User: What surface does this 84-residue minibinder cover on its target, a bacterial SCP2 domain-containing protein?

Target sequence: MADLSNVKMEELVKGLSKIAKKDVEGKYSFDVTVFDDAGNESLKCGIVFDNGAVEVRDGESGEDDAVLFHIKKGGVETMKAMQIDGLEAAMRFMFDGSIYTTNPAGAEKWFQIFELGEAALEKALS

Starting binder sequence: SNDNDEGLTPEEKIQKNALLQLILFMIAYKEVYERLKKLIEKNPDNEELKIAFEILKLAFSGPDPEAGIAILKLIEEVEAKDAQ

Model: It covers a largely hydrophobic surface of helices, strands and loops, rich in methionine, leucine and phenylalanine. The binder's first helix makes most of the contacts, joined by loops and its other two helices. All structures and binding effects here are inferred by computation, not observed.

User: Take each candidate against the parent sequence, the best design so far. Binder Ile55, in the second helix, rests on target Phe95. Would you expect I55F to destabilise the complex?

Model: No, predicted stability stays about the same, so the parent stands. The new ring only grazes Phe95, apparently offering no useful aromatic stacking.

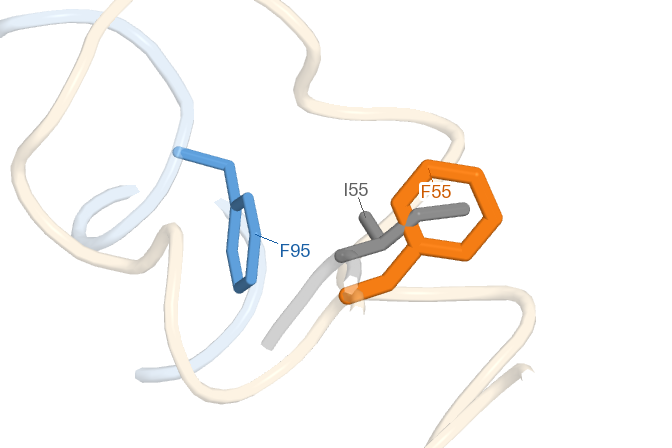
I55F beside target Phe95, with the old side chain gray, the new one orange and target residues blue. Only one of the repeated predictions is pictured each time, with dashes for its possible hydrogen bonds; the discussion ignores those that don't recur across predictions.

User: In the first helix, Lys30 lies against target Phe111 and Leu116. Does K30R make a weaker binder?

Model: No, modelled binding is essentially unchanged, and lysine stays. Arginine hydrogen-bonds to the Leu116 backbone but leaves Phe111, perhaps an even trade.

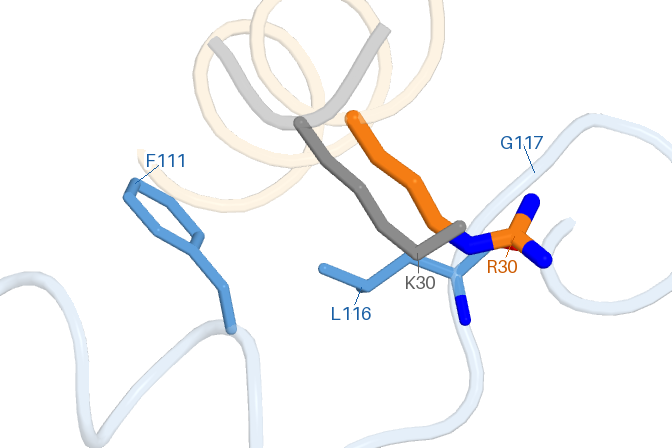
K30R with target Phe111, Leu116 and Gly117.

User: Gln21, in the same helix, touches target Gly75 and Thr78. What is the expected outcome of Q21E?

Model: Binding is likely improved, and this candidate becomes the parent sequence. Glutamate keeps Thr78 and hydrogen-bonds to the Gly75 backbone. A carboxylate suits an exposed backbone NH, which may help, though contacts also shift elsewhere.

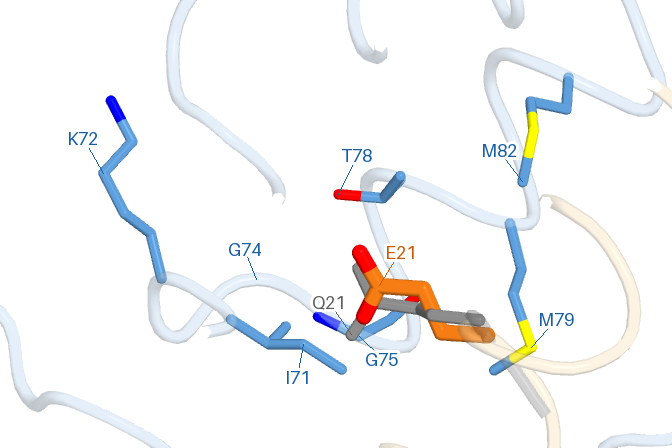
Q21E among target Gly74, Gly75, Thr78 and Met79.

User: Ile27, further along, meets target Leu116, Gly117 and Leu121. How does I27G look for binding?

Model: Poor: predicted binding deteriorates, so isoleucine stays. Glycine hardly reaches Leu116 and Gly117 and loses Leu121. It probably leaves a hydrophobic patch uncovered and may also loosen the helix.

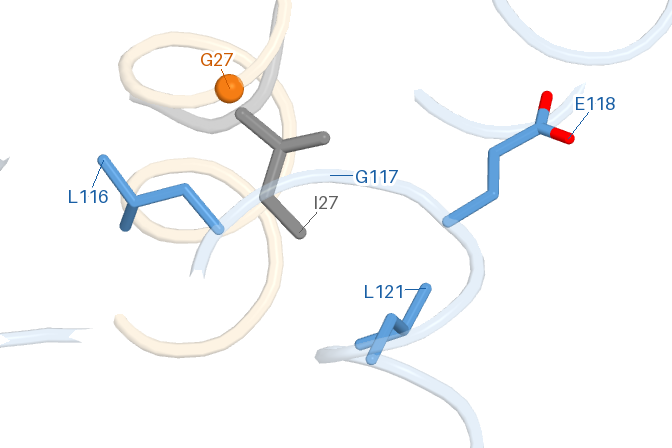
I27G with target Leu116, Gly117 and Leu121.

User: Ala59, in a binder loop, contacts target Met94 and Phe95. Predict the consequence of A59V for target engagement.

Model: Probably weaker engagement, and the substitution is dropped. Valine touches the same residues, so the contacts give no clear explanation. Its branching might strain a loop where binder Phe60 forms backbone hydrogen bonds with the target.

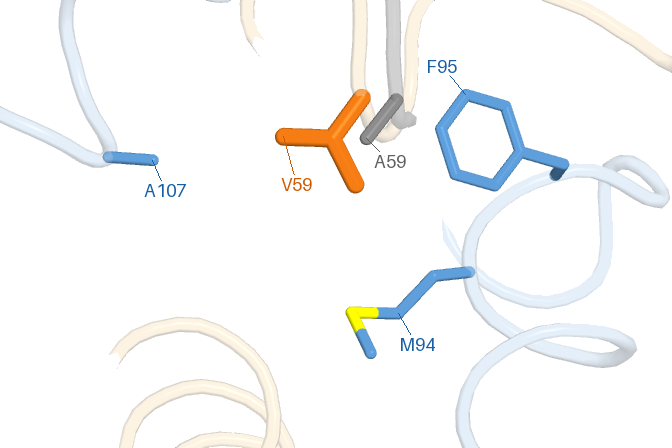
A59V beside target Met94 and Phe95.

User: Glu31, in the first helix, leans on target Leu87. Would you expect E31D to destabilise the complex?

Model: Yes, the complex is likely destabilised, so glutamate remains. Aspartate keeps the charge but scarcely reaches Leu87. Being shorter and less favorable in a helix could both count against it.

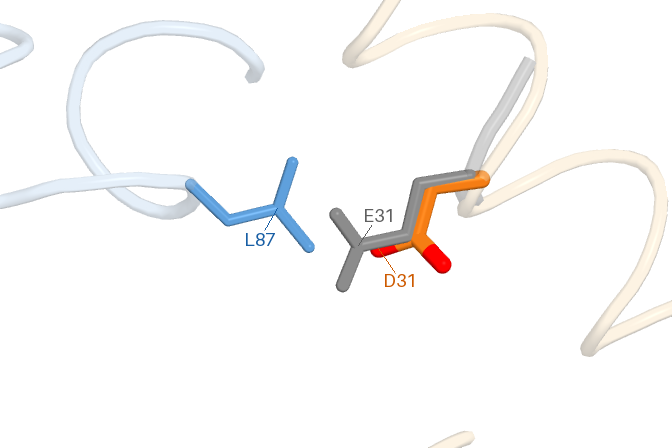
E31D next to target Leu87.

User: Glu21 hydrogen-bonds to the target's Gly75 backbone and touches Thr78. Does E21L weaken binding?

Model: No, computed binding is about the same, and Glu21 is kept. Leucine loses the hydrogen bond but nestles among target Ile71, Gly75, Thr78 and Met79. Hydrophobic contact seems to compensate, so the charge is not essential.

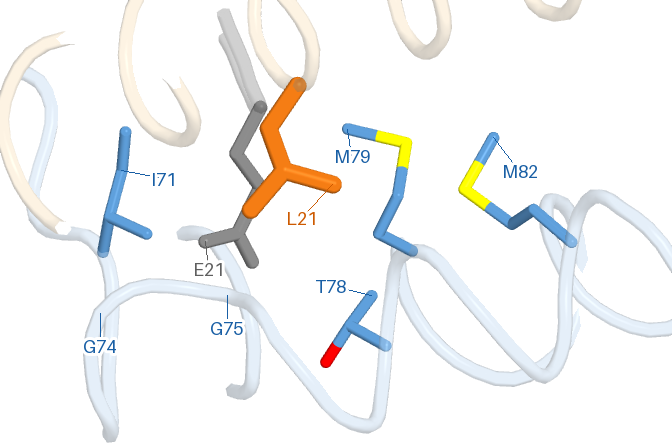
E21L among target Ile71, Gly75, Thr78 and Met79.

User: Val32, in the first helix, sits against target Leu87 and Met91. How should V32M compare with the parent?

Model: Binding is likely comparable, so valine stays. Methionine keeps Met91 and gives up Leu87, suggesting some latitude in the shape of this hydrophobic side chain.

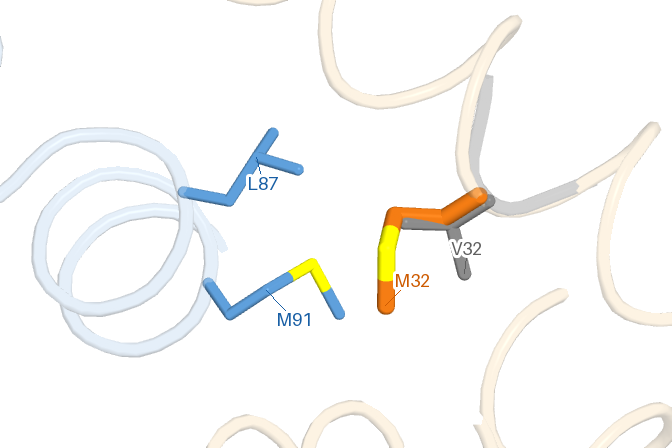
V32M with target Leu87 and Met91.

User: Return to Glu31 and its contact with target Leu87. How does E31V look?

Model: Unfavorable: modelled binding declines, and the parent is retained. Valine still contacts Leu87, so that contact alone is insufficient. Like aspartate, it is shorter than glutamate and a poorer helix former, which could explain both results.

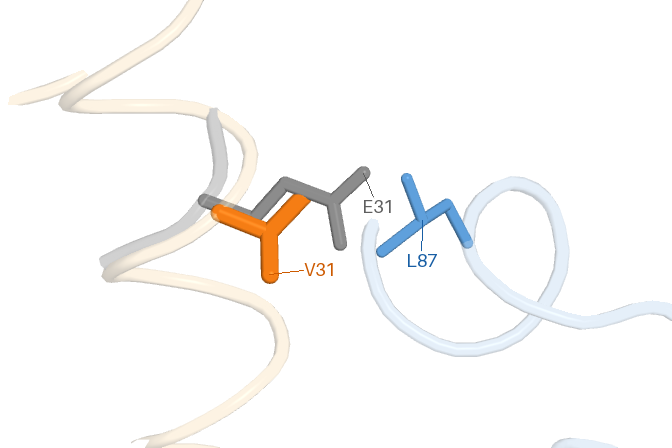
E31V next to target Leu87.

User: Ala18, in the first helix, just brushes target Val34 and Ile71. What does A18K do to engagement?

Model: Predicted engagement is far weaker, and alanine is kept. The candidate has no reliably modelled bound arrangement, so its contacts are unknown. Plausibly, a long, charged side chain cannot fit beside these hydrophobic residues.

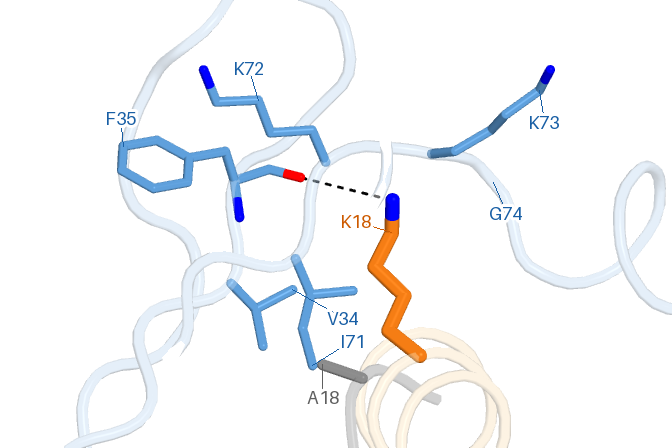
A18K near target Val34, Ile71, Lys72 and Lys73.

User: Nearby Leu20 contacts target Leu4, Leu12 and Met79. Would you expect L20I to destabilise the complex?

Model: No, the complex is likely stabilised, and L20I joins Q21E in the parent sequence. Isoleucine touches the same residues, while binder Ala28 picks up target Met1 and some other contacts disappear. A better fit of shape is possible, but the contacts do not settle it.

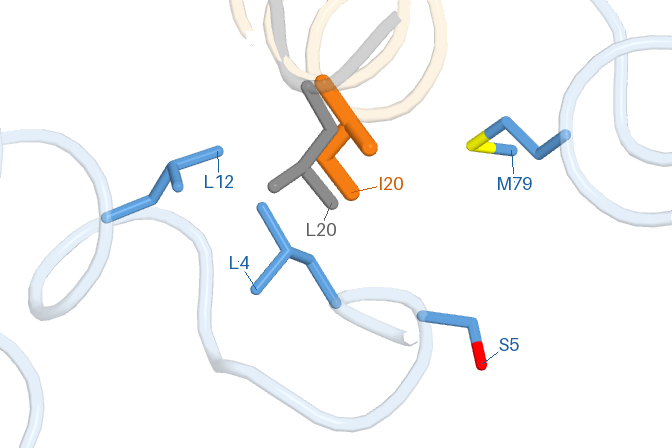
L20I with target Leu4, Leu12 and Met79.

User: Phe25, midway along that helix, touches target Thr78, Met82, Ala90, Phe93, Met94 and Ile99. Does F25I make a weaker binder?

Model: No, predicted binding hardly changes, and phenylalanine stays. Isoleucine retains only Met82, Ala90 and Ile99, so a smaller hydrophobic group apparently serves this pocket adequately.

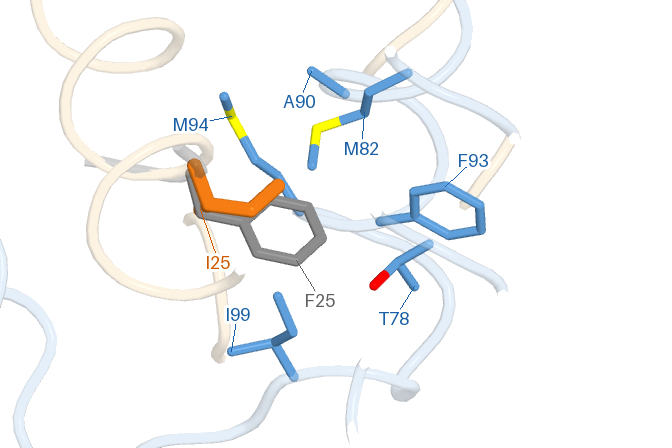
F25I among target Met82, Ala90, Phe93, Met94 and Ile99.

User: In this parent, Ile27 rests on target Leu116 and Gly117. What outcome is expected for I27G here?

Model: Binding is likely greatly impaired, so the candidate is set aside. Glycine makes only glancing contact with either residue, again suggesting that this patch needs a side chain over it.

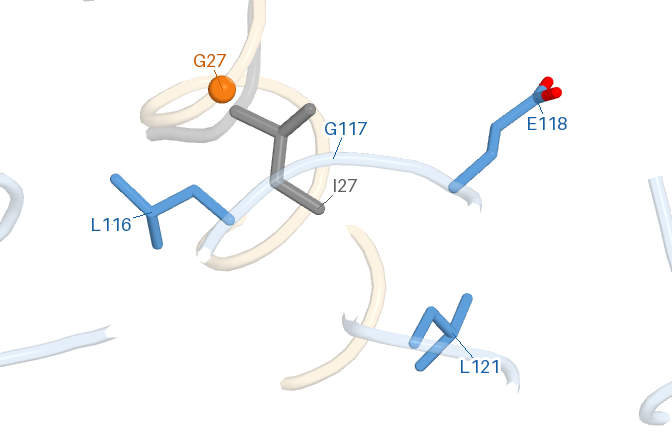
I27G near target Leu116 and Gly117.

User: Ile55, in the second helix, still contacts target Phe95. How does I55K look?

Model: Promising: computed binding improves, and I55K is carried into the parent sequence. Lysine only skims Phe95, as phenylalanine did, so direct contact does not explain the gain. This position may be exposed enough to prefer a polar residue.

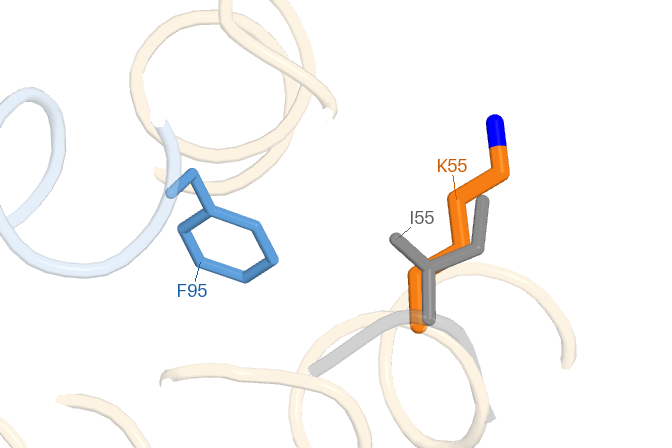
I55K beside target Phe95.

User: With Lys55 present, Ile27 touches target Leu116, Gly117 and Leu121. Predict the consequence of I27G.

Model: Probably much weaker engagement, so Ile27 remains. Glycine again largely vacates the patch. Binder Ile20 and Ile23 pick up Leu121, but that apparently cannot replace the missing side chain.

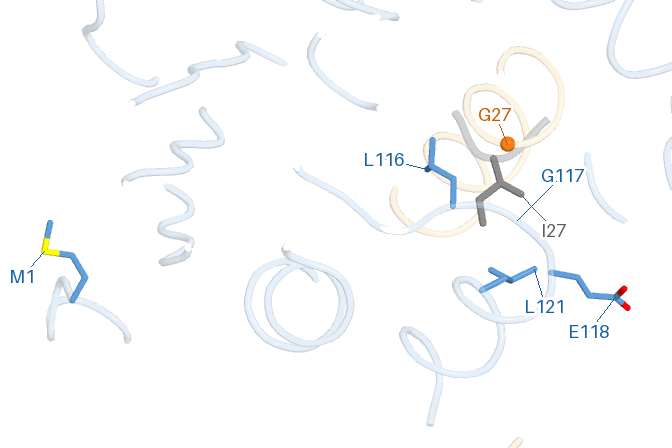
I27G with target Leu116, Gly117, Glu118 and Leu121.

User: Gly68, in the third helix, makes faint contact with target Met91 and Phe95. Would you expect G68M to destabilise the complex?

Model: Yes, it is likely strongly destabilised, and glycine is kept. Methionine presses against Phe95, while distant contacts rearrange, with binder Asn17 and Ile20 losing target Met79. The added bulk may wedge the binder out of position.

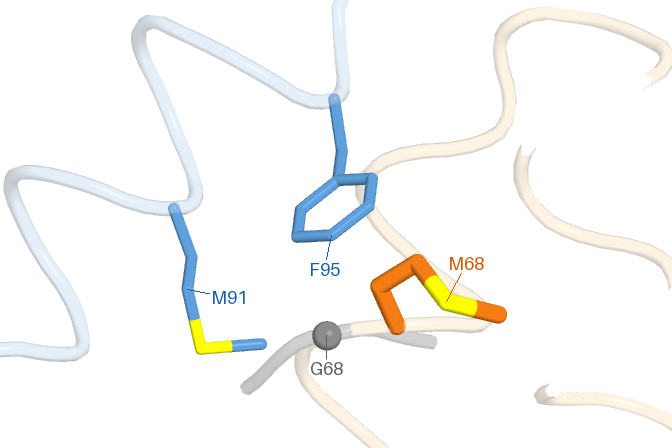
G68M beside target Met91 and Phe95.

User: Tyr29, in the first helix, touches target Met94 and Phe111. Does Y29V weaken binding?

Model: Yes, predicted binding is far weaker, so tyrosine stays. Valine keeps Met94 but loses Phe111. The large aromatic ring probably spans a gap that valine cannot.

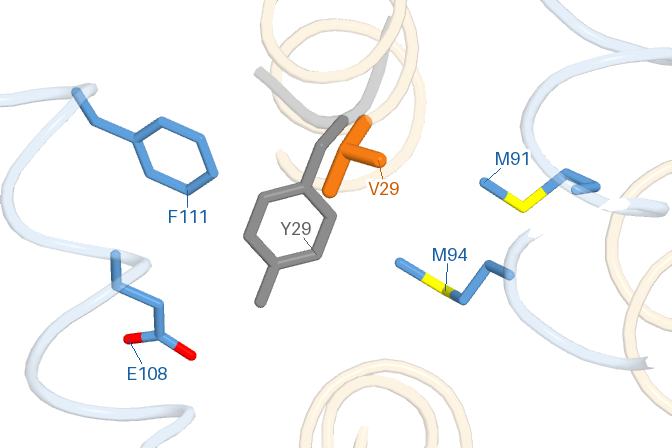
Y29V with target Met94, Glu108 and Phe111.

User: Binder Asn4, in the N-terminal loop, hydrogen-bonds to the backbone of target Asn6 and touches target Asn6 and Lys8. What is the expected outcome of N4D?

Model: Binding is likely comparable, and the parent stands. Aspartate loses the hydrogen bond and only brushes target Asn6, Val7 and Lys8, suggesting that these peripheral contacts contribute little.

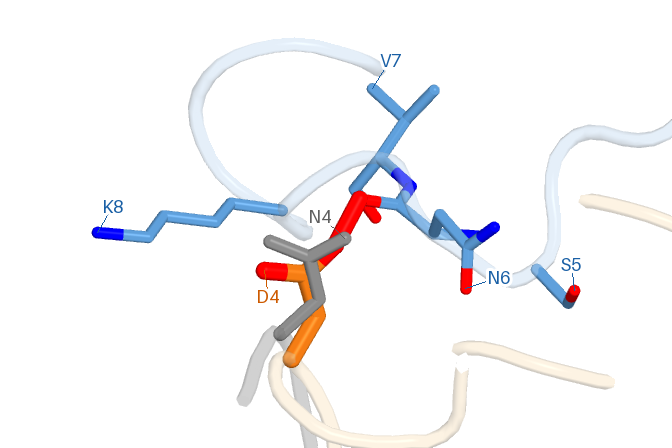
N4D near target Asn6, Val7 and Lys8.

User: Which design is best overall?

Model: The one carrying Q21E, L20I and I55K. It is predicted to bind far better than the start, with a confidently modelled interface.

Final binder sequence: SNDNDEGLTPEEKIQKNALIELILFMIAYKEVYERLKKLIEKNPDNEELKIAFEKLKLAFSGPDPEAGIAILKLIEEVEAKDAQ

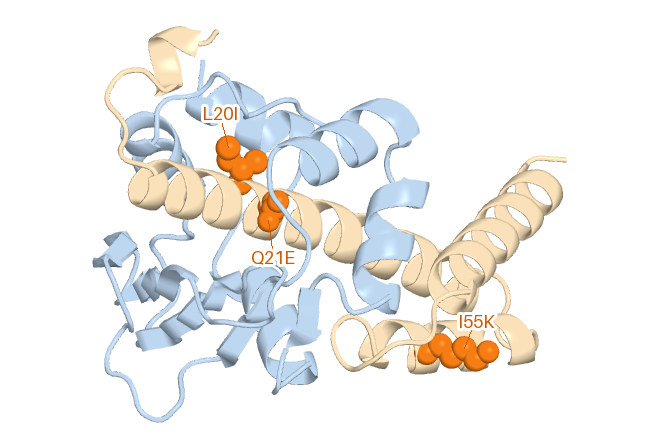
The final complex, with the target pale blue, the binder pale orange and side chains that differ from the start as orange spheres.

User: What does this target want from a binder?

Model: The predictions favor a long helix presenting hydrophobic side chains. Its clearest supports are binder Ile27, over target Leu116, Gly117 and Leu121, and Tyr29, bridging target Met94 and Phe111. Isoleucine is preferred to leucine at binder position 20. Position 21 accepts a hydrogen-bonding glutamate or a hydrophobic leucine, and position 31 prefers glutamate to the shorter residues tried.

There is latitude elsewhere in the binder: phenylalanine or isoleucine at 25, lysine or arginine at 30, and valine or methionine at 32. Lysine is favored at 55. Leu19, Leu22, Met26 and Phe60 also contact the target in the model, though no candidate tests them.

The predictions argue against shrinking binder Ile27 or Tyr29, and against enlarging Ala18, Ala59 or Gly68, where a small residue seems to let the two proteins sit close together.